Target, an antibiotic biosynthesis monooxygenase from Actinomycetes: MYEEVTMTGDAAAPGSAHALINRLTTKPGQRGRVVEILIESGRRFDDNPACLLYLVTEAADDPDVIWVTDLWTSRQEHQTALADPALRPYIEQAMPLLVGMPEQIPVRPVGGKTPLAGM

Starting antibody Fv: VH: EVQLVESGGGVVQPGRSLRLSCAASGFTFSMYFMHWVRQAPGKGPEWVAVIFPFWGITHSADSVKGRFTISRDNSFNTLYLQMNSLGPEDTAVYYCARGNLDDETESALYVIAFWGQGTLVTVSS VL: QSVLTQPPSVSGAPGQRVTISCTGSSSNTLGGEYIHWYQQLPGRAPKLLIFDNNKRPSGVPDRFSGSKSGTSASLAITGLQTEDEAYYYCQSPPKDDWDTVFGGGTKVTVL

This is the structural model for those sequences.
């Protein structure tokens, strides 16, 4: 279980980048609708240079599970982007379709073929 | 049973800081939206801030933005409100509150499902 | 800032029906927003009474009901009982931000 931490100081370097892997479980039959909401709400990130990756995927072996992988230049830029009031209607539409809350898996980006500079 | 117990209230001079705490029990704390709501004497409630169970999302009322910070420690089932630059207008009973009705997500965002007993903050010279 | 307007008081005799209105400003229409209602007994914290316009949490009697139309919402109490004497607050977020607001409250007096 991780704690929320307010971060200051932002850099695009791999050690300060902010990555998340989220697991969403939907009510039966609702995965397609939640995917649509996630994709439409995510259009807010299309022109945001701090959002390096926003990938919505359906679990191959569980028809009720969605995995969302995010990569941001910093935790602060991620928090700023999610403060956008335009996201509120999408959150309100999606939440009734879920079983429980999205699970956030904390991860630290370390390298690979990646949009991060210097990796 | 859901229990929310606030602490940290008291009398302080203008310009000073206080940190409120809220001990939560009877539910899986990490799965819930948590709020602070305040109520000045003789007035209705005023929403102060929310912290989401995911993505580190917080929002606060314009009247406290930049001065108050909501945070949580899921390891100790505790909600916090750091209040800086307090003025007389911040005098109120501060309630810790749980947003979701249960672990299902049928509730609209910002529903204030369960309220603690409150802790009094008085800002006076 | 958004404002939710409630009458300061309503009254009724035991067994009667009372209604409490909650009206948004013209810039804060209630047309797309969910309204929640709270009961606050004297000396107590508020308690959720109605959520999402018209839904009751477990334990709230069905004599409490809510409705919403356009820029206005209403809480109705039928079969008014002496223990219903309390303040009642509506709550809604404004349409275009994250802030949520409460109405100023309505005192229900049981005659």
């Amino acid at each position: 279980m991780y704690e929320e931490v307010t971060m200051t100081g932002d850099a695009a370097a791999p050690g300060s980048a902010h990555a998340l892997i989220n697991r969403l479980t939907t009510k039966p039959g609702q995965r397609g609708r939640v995917v649509e909401i996630l994709i439409e709400s995510g259009r807010r990130f299309d022109d945001n240079p701090a959002c390096l990756l926003y990938l919505v995927t359906e679990a191959a072996d569980d028809p009720d599970v969605i995995w969302v992988t995010d990569l941001w230049t910093s935790r602060q830029e991620h928090q700023t982007a999610l403060a956008d009031p335009a996201l509120r209607p999408y959150i309100e539409q999606a939440m009734p379709l879920l079983v429980g809350m999205p699970e956030q898996i904390p991860v630290r980006p370390v390298g690979g073929k990646t949009p991060l500079a210097g990796m | 049973e859901v229990q929310l117990v606030e602490s940290g209230g008291g009398v302080v001079q203008p310009g000073r800081s206080l940190r409120l705490s809220c001990a939560a029990s009877g539910f899986t704390f990490s799965m819930y939206f948590m709020h602070w709501v305040r109520q000045a004497p003789g007035k209705g409630p005023e929403w102060v801030a929310v912290i989401f169970p995911f993505w580190g999302i917080t929002h606060s009322a314009d009247s406290v933005k930049g001065r108050f910070t909501i945070s949580r420690d899921n390891s100790f089932n505790t909600l916090y409100l750091q209040m800086n630059s307090l003025g007389p207008e911040d005098t109120a009973v501060y309630y810790c509150a749980r947003g979701n009705l249960d672990d299902e997500t049928e509730s609209a965002l910002y529903v204030i499902a369960f309220w603690g007993q409150g802790t009094l903050v008085t800002v006076s010279s | 800032q958004s404002v939710l307007t409630q009458p300061p008081s309503v009254s009724g005799a035991p067994g009667q029906r009372v209604t409490i209105s909650c009206t948004g400003s013209s810039s804060n229409t209630l047309g797309g927003e969910y309204i929640h209602w709270y009961q606050q007994l004297p000396g107590r914290a508020p308690k959720l009474l109605i959520f999402d316009n018209n839904k009751r949490p477990s334990g709230v009697p069905d004599r409490f009901s809510g409705s919403k139309s356009g820029t206005s919402a209403s809480l109705a109490i039928t079969g008014l009982q002496t223990e219903d004497e309390a303040y009642y607050y509506c709550q809604s977020p404004p349409k275009d931000d994250w802030d949520t607001v409460f109405g100023g409250g309505t005192k229900v007096t049981v005659l």

The site spans a helical stretch of the target from H78 to P96, with nearby loop and strand residues including N22, M101 and Q104. Numbering is sequential along each chain; binder residues are marked VH or VL, and unmarked residues are the target's. All structures and binding effects are computed rather than measured. Each mutant is compared with the template, the best design up to that point.

## Mutant 1: VH M31N

In CDR-H1, VH M31 grazes G100 and M101. The VH M31N variant looks like a better binder in the prediction and becomes the template. The asparagine only brushes M101, but the pose shifts: VH F54 gains M95, and VH E106 trades its K27 salt bridge for packing on P96. The benefit may come from this repositioning.

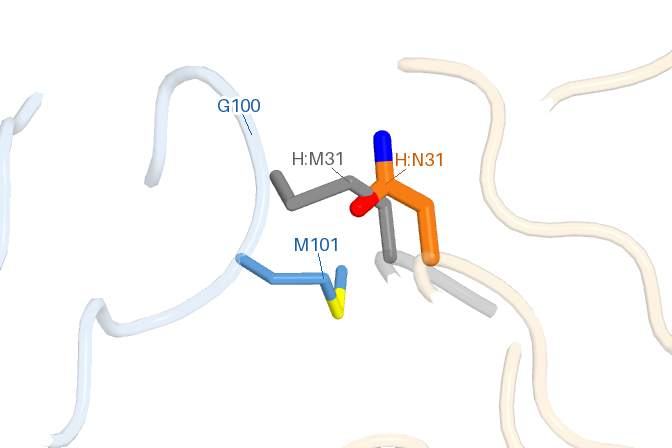
VH M31N near G100 and M101, with the old side chain gray, the new one orange and target residues blue. In every panel, a dashed line is a polar contact in that particular model; only those that persist from model to model count as bonds in the text.

## Mutant 2: VH F54E

In CDR-H2, VH F54 packs against M95, M101 and P102. When VH F54E is introduced, predicted binding declines sharply. No reliable pose emerges, probably because a carboxylate is costly to bury against this nonpolar patch.

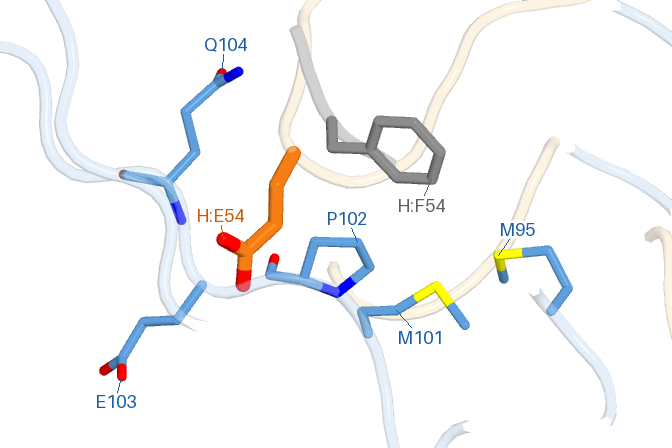
VH F54E, laid onto the template's pose, near M95, M101 and P102.

## Mutant 3: VL D97S

In CDR-L3, VL D97 hydrogen-bonds to R88 through its backbone. With VL D97S, the antibody is expected to bind better, and the swap is kept. Serine preserves that bond, while VH L109 gains I91 and VH W55 loses a backbone bond to Q104. The charge seems dispensable, though the contacts do not clearly explain the gain.

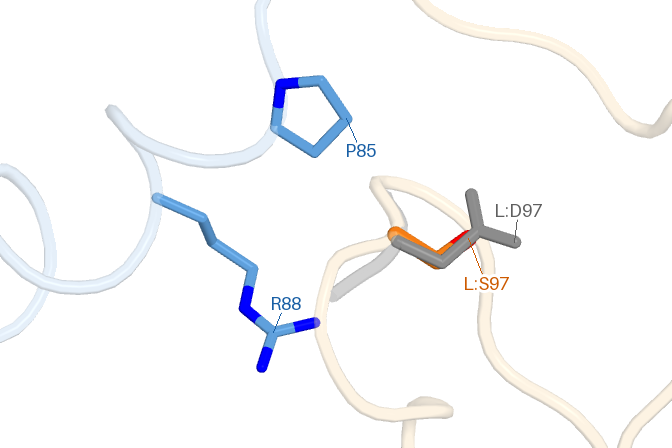
VL D97S beside P85 and R88.

## Mutant 4: VH I57V, VH A108F

VH I57 rests on L82, while VH A108 in CDR-H3 has no consistent contact. The double mutant is predicted to be a better binder and becomes the template. Valine still meets L82, and phenylalanine reaches M95 and M101 in a shifted pose, where VH L109 leaves I91 and E92. An aromatic ring suits these methionines, but neither swap is tested alone.

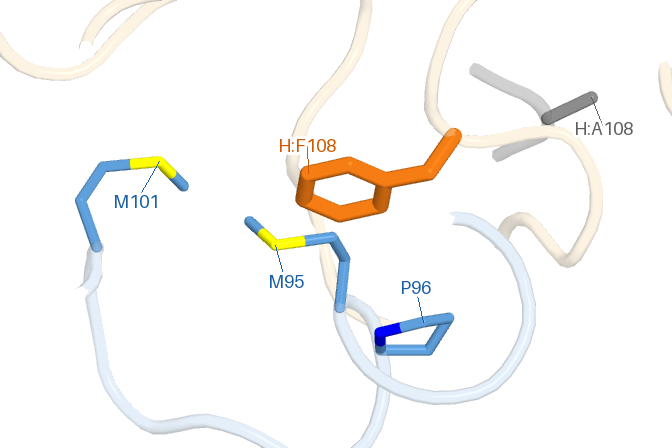
VH A108F with M95, P96 and M101.

## Mutant 5: VH F108Y, VL E33D, VL S97N

VH F108 packs on M95 and M101, VL E33 in CDR-L1 has no stable partner, and VL S97 bonds to R88. When these swaps are introduced, modelled binding declines. Tyrosine keeps M95 and adds a backbone bond to E92 but loses M101, and the aspartate remains unengaged. The asparagine loses the R88 bond, and VL P93 stops packing there. A looser hold on either patch could be responsible.

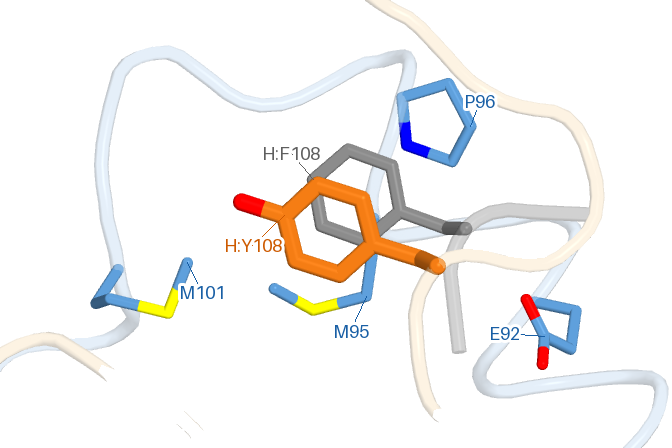
VH F108Y among E92, M95, P96 and M101.

## Mutant 6: VH W55E, VH D103E, VL W98F

VH W55 packs on L82 and Q104, with backbone bonds to Q79 and Q104, and VH D103 skims K27. VL W98 covers A83, D84, P85, L87, R88 and I91 and bonds to the A83 backbone. With all three swapped, the antibody is expected to bind far worse. VH E55 adds bonds to H18 and H78, while VH E103 makes no lasting contact. VL F98, lacking the indole NH, loses the A83 bond as well as L87 packing, a plausible but unisolated cause.

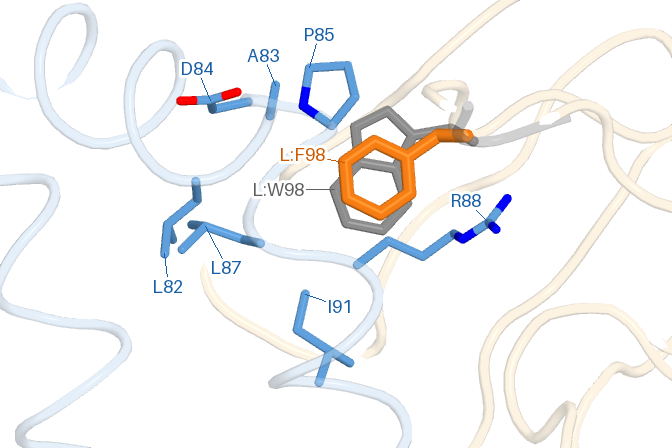
VL W98F against A83, P85, L87, R88 and I91.

## Mutant 7: VL K95Y

VL K95 in CDR-L3 lies at the edge of R88. The VL K95Y variant looks like a much worse binder in the model. Tyrosine is just as peripheral, and VH L109 even regains E92, so the contacts leave the decline unexplained.

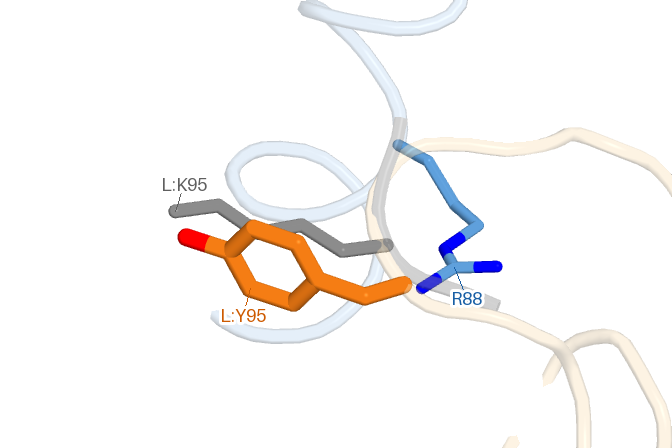
VL K95Y near R88.

## Mutant 8: VH E106P, VH F108L, VL D96Y

VH E106 grazes E92, VH F108 packs on both methionines, and VL D96 brushes P85. When these swaps are introduced, predicted binding falls steeply. The pose shifts, with proline taking over M95 and M101, leucine disengaged and tyrosine still marginal. Proline may distort CDR-H3, or leucine may be a poor substitute for the ring.

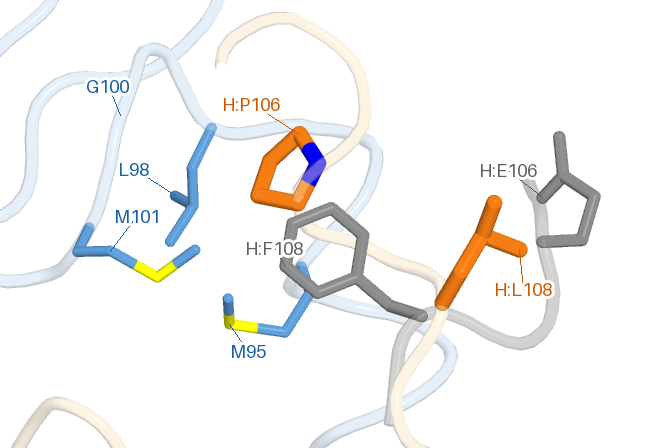
VH E106P and VH F108L near M95 and M101, with the old binder laid onto the new pose.

## Mutant 9: VH L101A

VH L101 in CDR-H3 has no persistent target contact. With VH L101A, the antibody is expected to bind about equally well, and the template stays. Alanine is also unengaged, suggesting that this side chain contributes little.

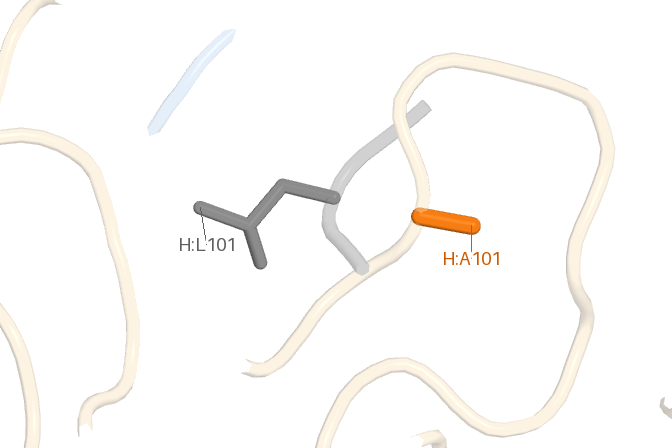
VH L101A, with the old binder laid onto the new pose and no target residue close enough to draw.

## Mutant 10: VH E106Y, VL K95R, VL D96I

The original residues lightly touch E92, R88 and P85, respectively. The triple mutant is predicted to be a far worse binder. Tyrosine packs on M95 and P96, while arginine and isoleucine stay peripheral. The contacts offer no clear cause, though replacing VL D96 and lengthening a cation beside R88 could be electrostatically unfavorable.

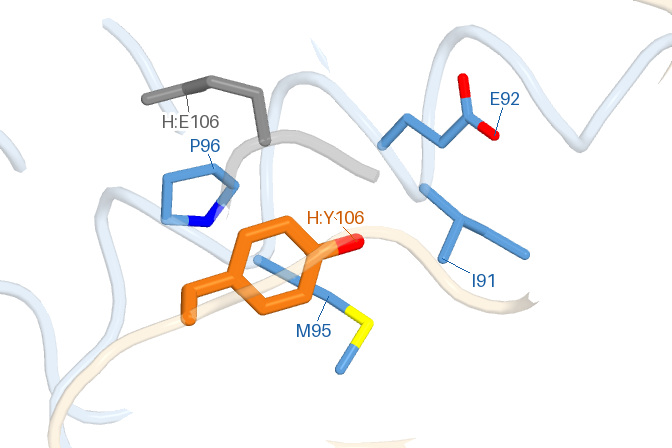
VH E106Y near E92, M95 and P96, with the old binder laid onto the new pose.

## Mutant 11: VH W55L, VH D102P, VH D103E

VH W55 contacts Q79, L82 and Q104, VH D102 has no regular partner, and VH D103 skims K27. When these swaps are introduced, predicted binding improves, and all three are carried forward. Leucine keeps only the backbone bond to Q79, proline packs on M95 and P96, and glutamate is unengaged. VH Y110 now packs on and hydrogen-bonds to R88. Proline may add nonpolar cover and stiffen CDR-H3, although its contribution is not isolated.

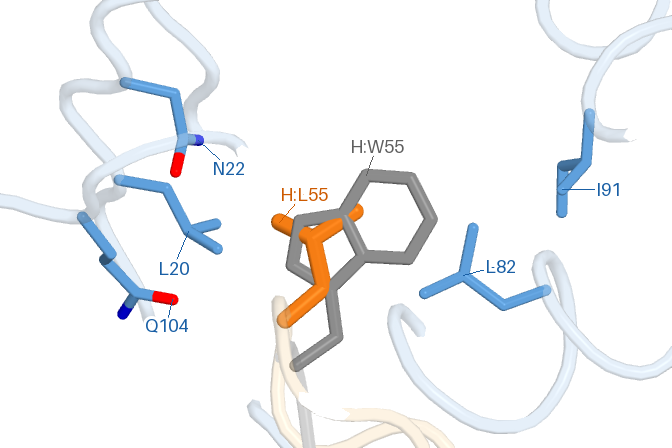
VH W55L near L20, N22, L82 and Q104.

## Mutant 12: VH F33A, VH L109N, VL P93M

VH F33 packs on M95, VH L109 lies against R88 and E92, and VL P93 grazes R88. With these swaps, the antibody is expected to bind much worse. The model finds no dependable pose, perhaps because two nonpolar contacts with the helix are removed together.

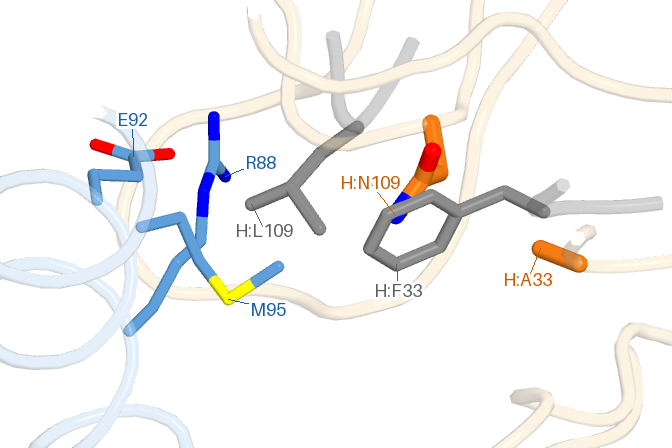
VH L109N and VH F33A with R88, E92 and M95.

## Mutant 13: VH F52S, VH L55I, VH P102L

VH F52 brushes I91, VH L55 bonds to Q79, and VH P102 sits on M95 and P96. This variant looks like a far worse binder in the prediction, and its placement is uncertain. Losing an aromatic ring and a proline while adding β-branching may unsettle both CDR-H2 and CDR-H3.

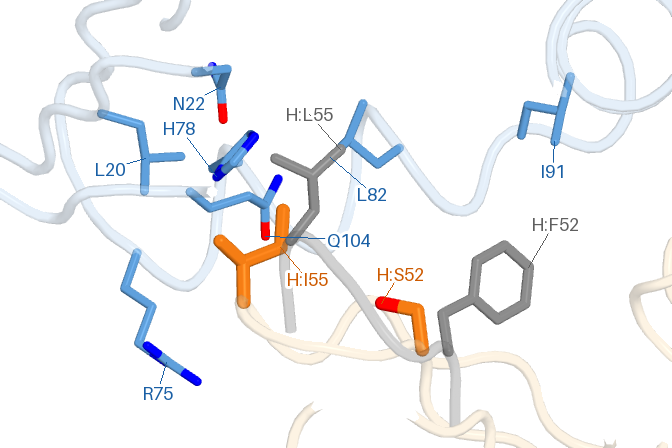
VH L55I and VH F52S near H78, L82, I91 and Q104.

## Mutant 14: VH G56N, VH Y110F

VH G56 skims Q79, and VH Y110 both packs on and bonds to R88. When the pair is introduced, modelled binding holds steady, and the template is unchanged. Asparagine grazes R75 and Q79, while phenylalanine keeps the packing without the bond. The hydroxyl appears dispensable, unless the other swap compensates.

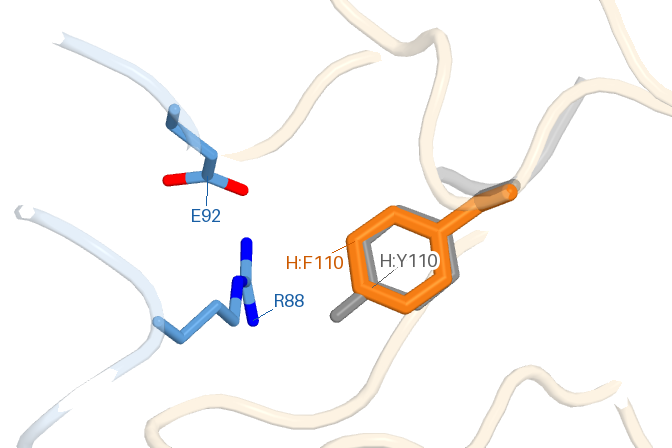
VH Y110F beside R88 and E92.

## Mutant 15: VH L55G, VL W98I, VL T100S

VH L55 bonds to Q79, VL W98 spans A83 to I91, and VL T100 has no consistent contact. With these swaps, the antibody is expected to bind far worse, and no credible pose is found. Isoleucine lacks the indole's breadth and hydrogen-bond donor, a likely cause, though glycine may also loosen CDR-H2.

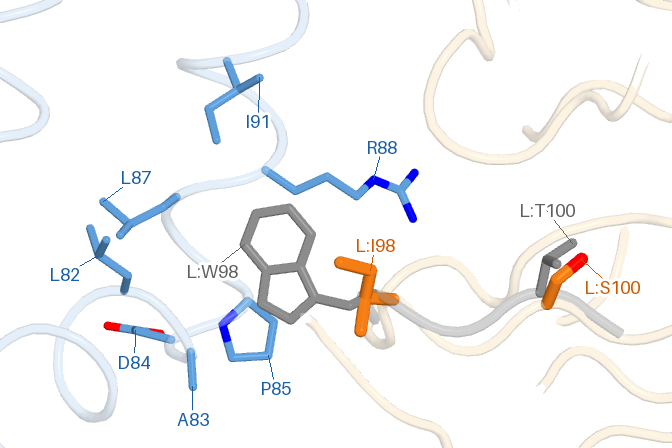
VL W98I and VL T100S, laid onto the template's pose, near A83, P85, R88 and I91.

## Mutant 16: VH F54W

VH F54 packs on M95 and P102. The VH F54W variant looks like a worse binder in the model. Tryptophan keeps both contacts and adds M101, while VH F52 gains I91. The added contacts do not explain the decline; the larger ring may fit less comfortably.

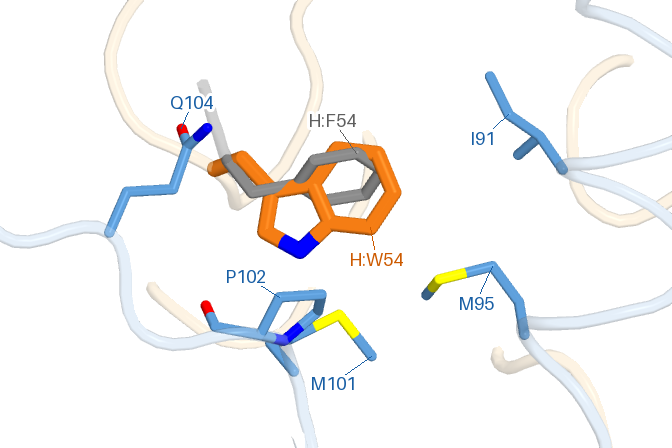
VH F54W against M95, M101 and P102.

## Final design

The best design is mutant 11, carrying VH M31N, W55L, I57V, D102P, D103E and A108F, plus VL D97S. It has a confidently modelled interface and is predicted to bind far better than the starting Fv.

Final sequence: VH: EVQLVESGGGVVQPGRSLRLSCAASGFTFSNYFMHWVRQAPGKGPEWVAVIFPFLGVTHSADSVKGRFTISRDNSFNTLYLQMNSLGPEDTAVYYCARGNLPEETESFLYVIAFWGQGTLVTVSS VL: QSVLTQPPSVSGAPGQRVTISCTGSSSNTLGGEYIHWYQQLPGRAPKLLIFDNNKRPSGVPDRFSGSKSGTSASLAITGLQTEDEAYYYCQSPPKDSWDTVFGGGTKVTVL

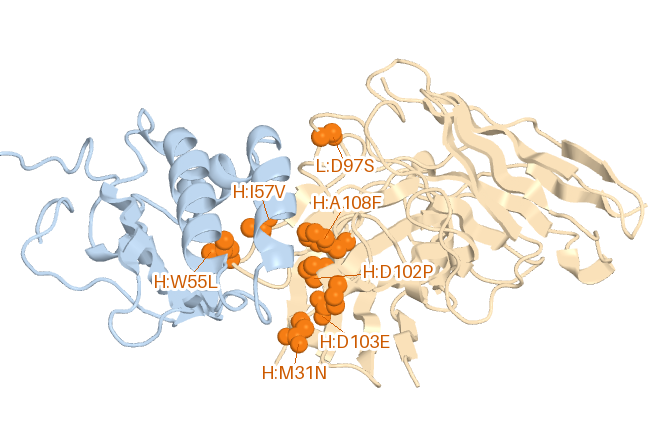
The final complex, with the target pale blue, the binder pale orange and side chains that differ from the start as orange spheres.

The predictions favor nonpolar cover over M95, P96, M101 and P102, supplied by phenylalanines at VH 33, 54 and 108 and prolines at VH 53 and 102. At VH 54, phenylalanine outperforms both a charged side chain and a larger ring.

They also favor surrounding R88, with backbone bonds from VL P94 and VL S97, a salt bridge from VL E33, and packing from VH L109 and an aromatic ring at VH 110. Tryptophan suits VL 98, where it covers the neighboring surface and bonds to the A83 backbone. Aliphatic residues suffice at VH 55 and 57, beside Q79 and L82.

The computed results argue against shrinking the main nonpolar contacts or replacing VL W98, VL K95, VL D96 or VH E106, although most of that evidence comes from combined swaps. Extra contacts alone do not reliably improve predicted binding.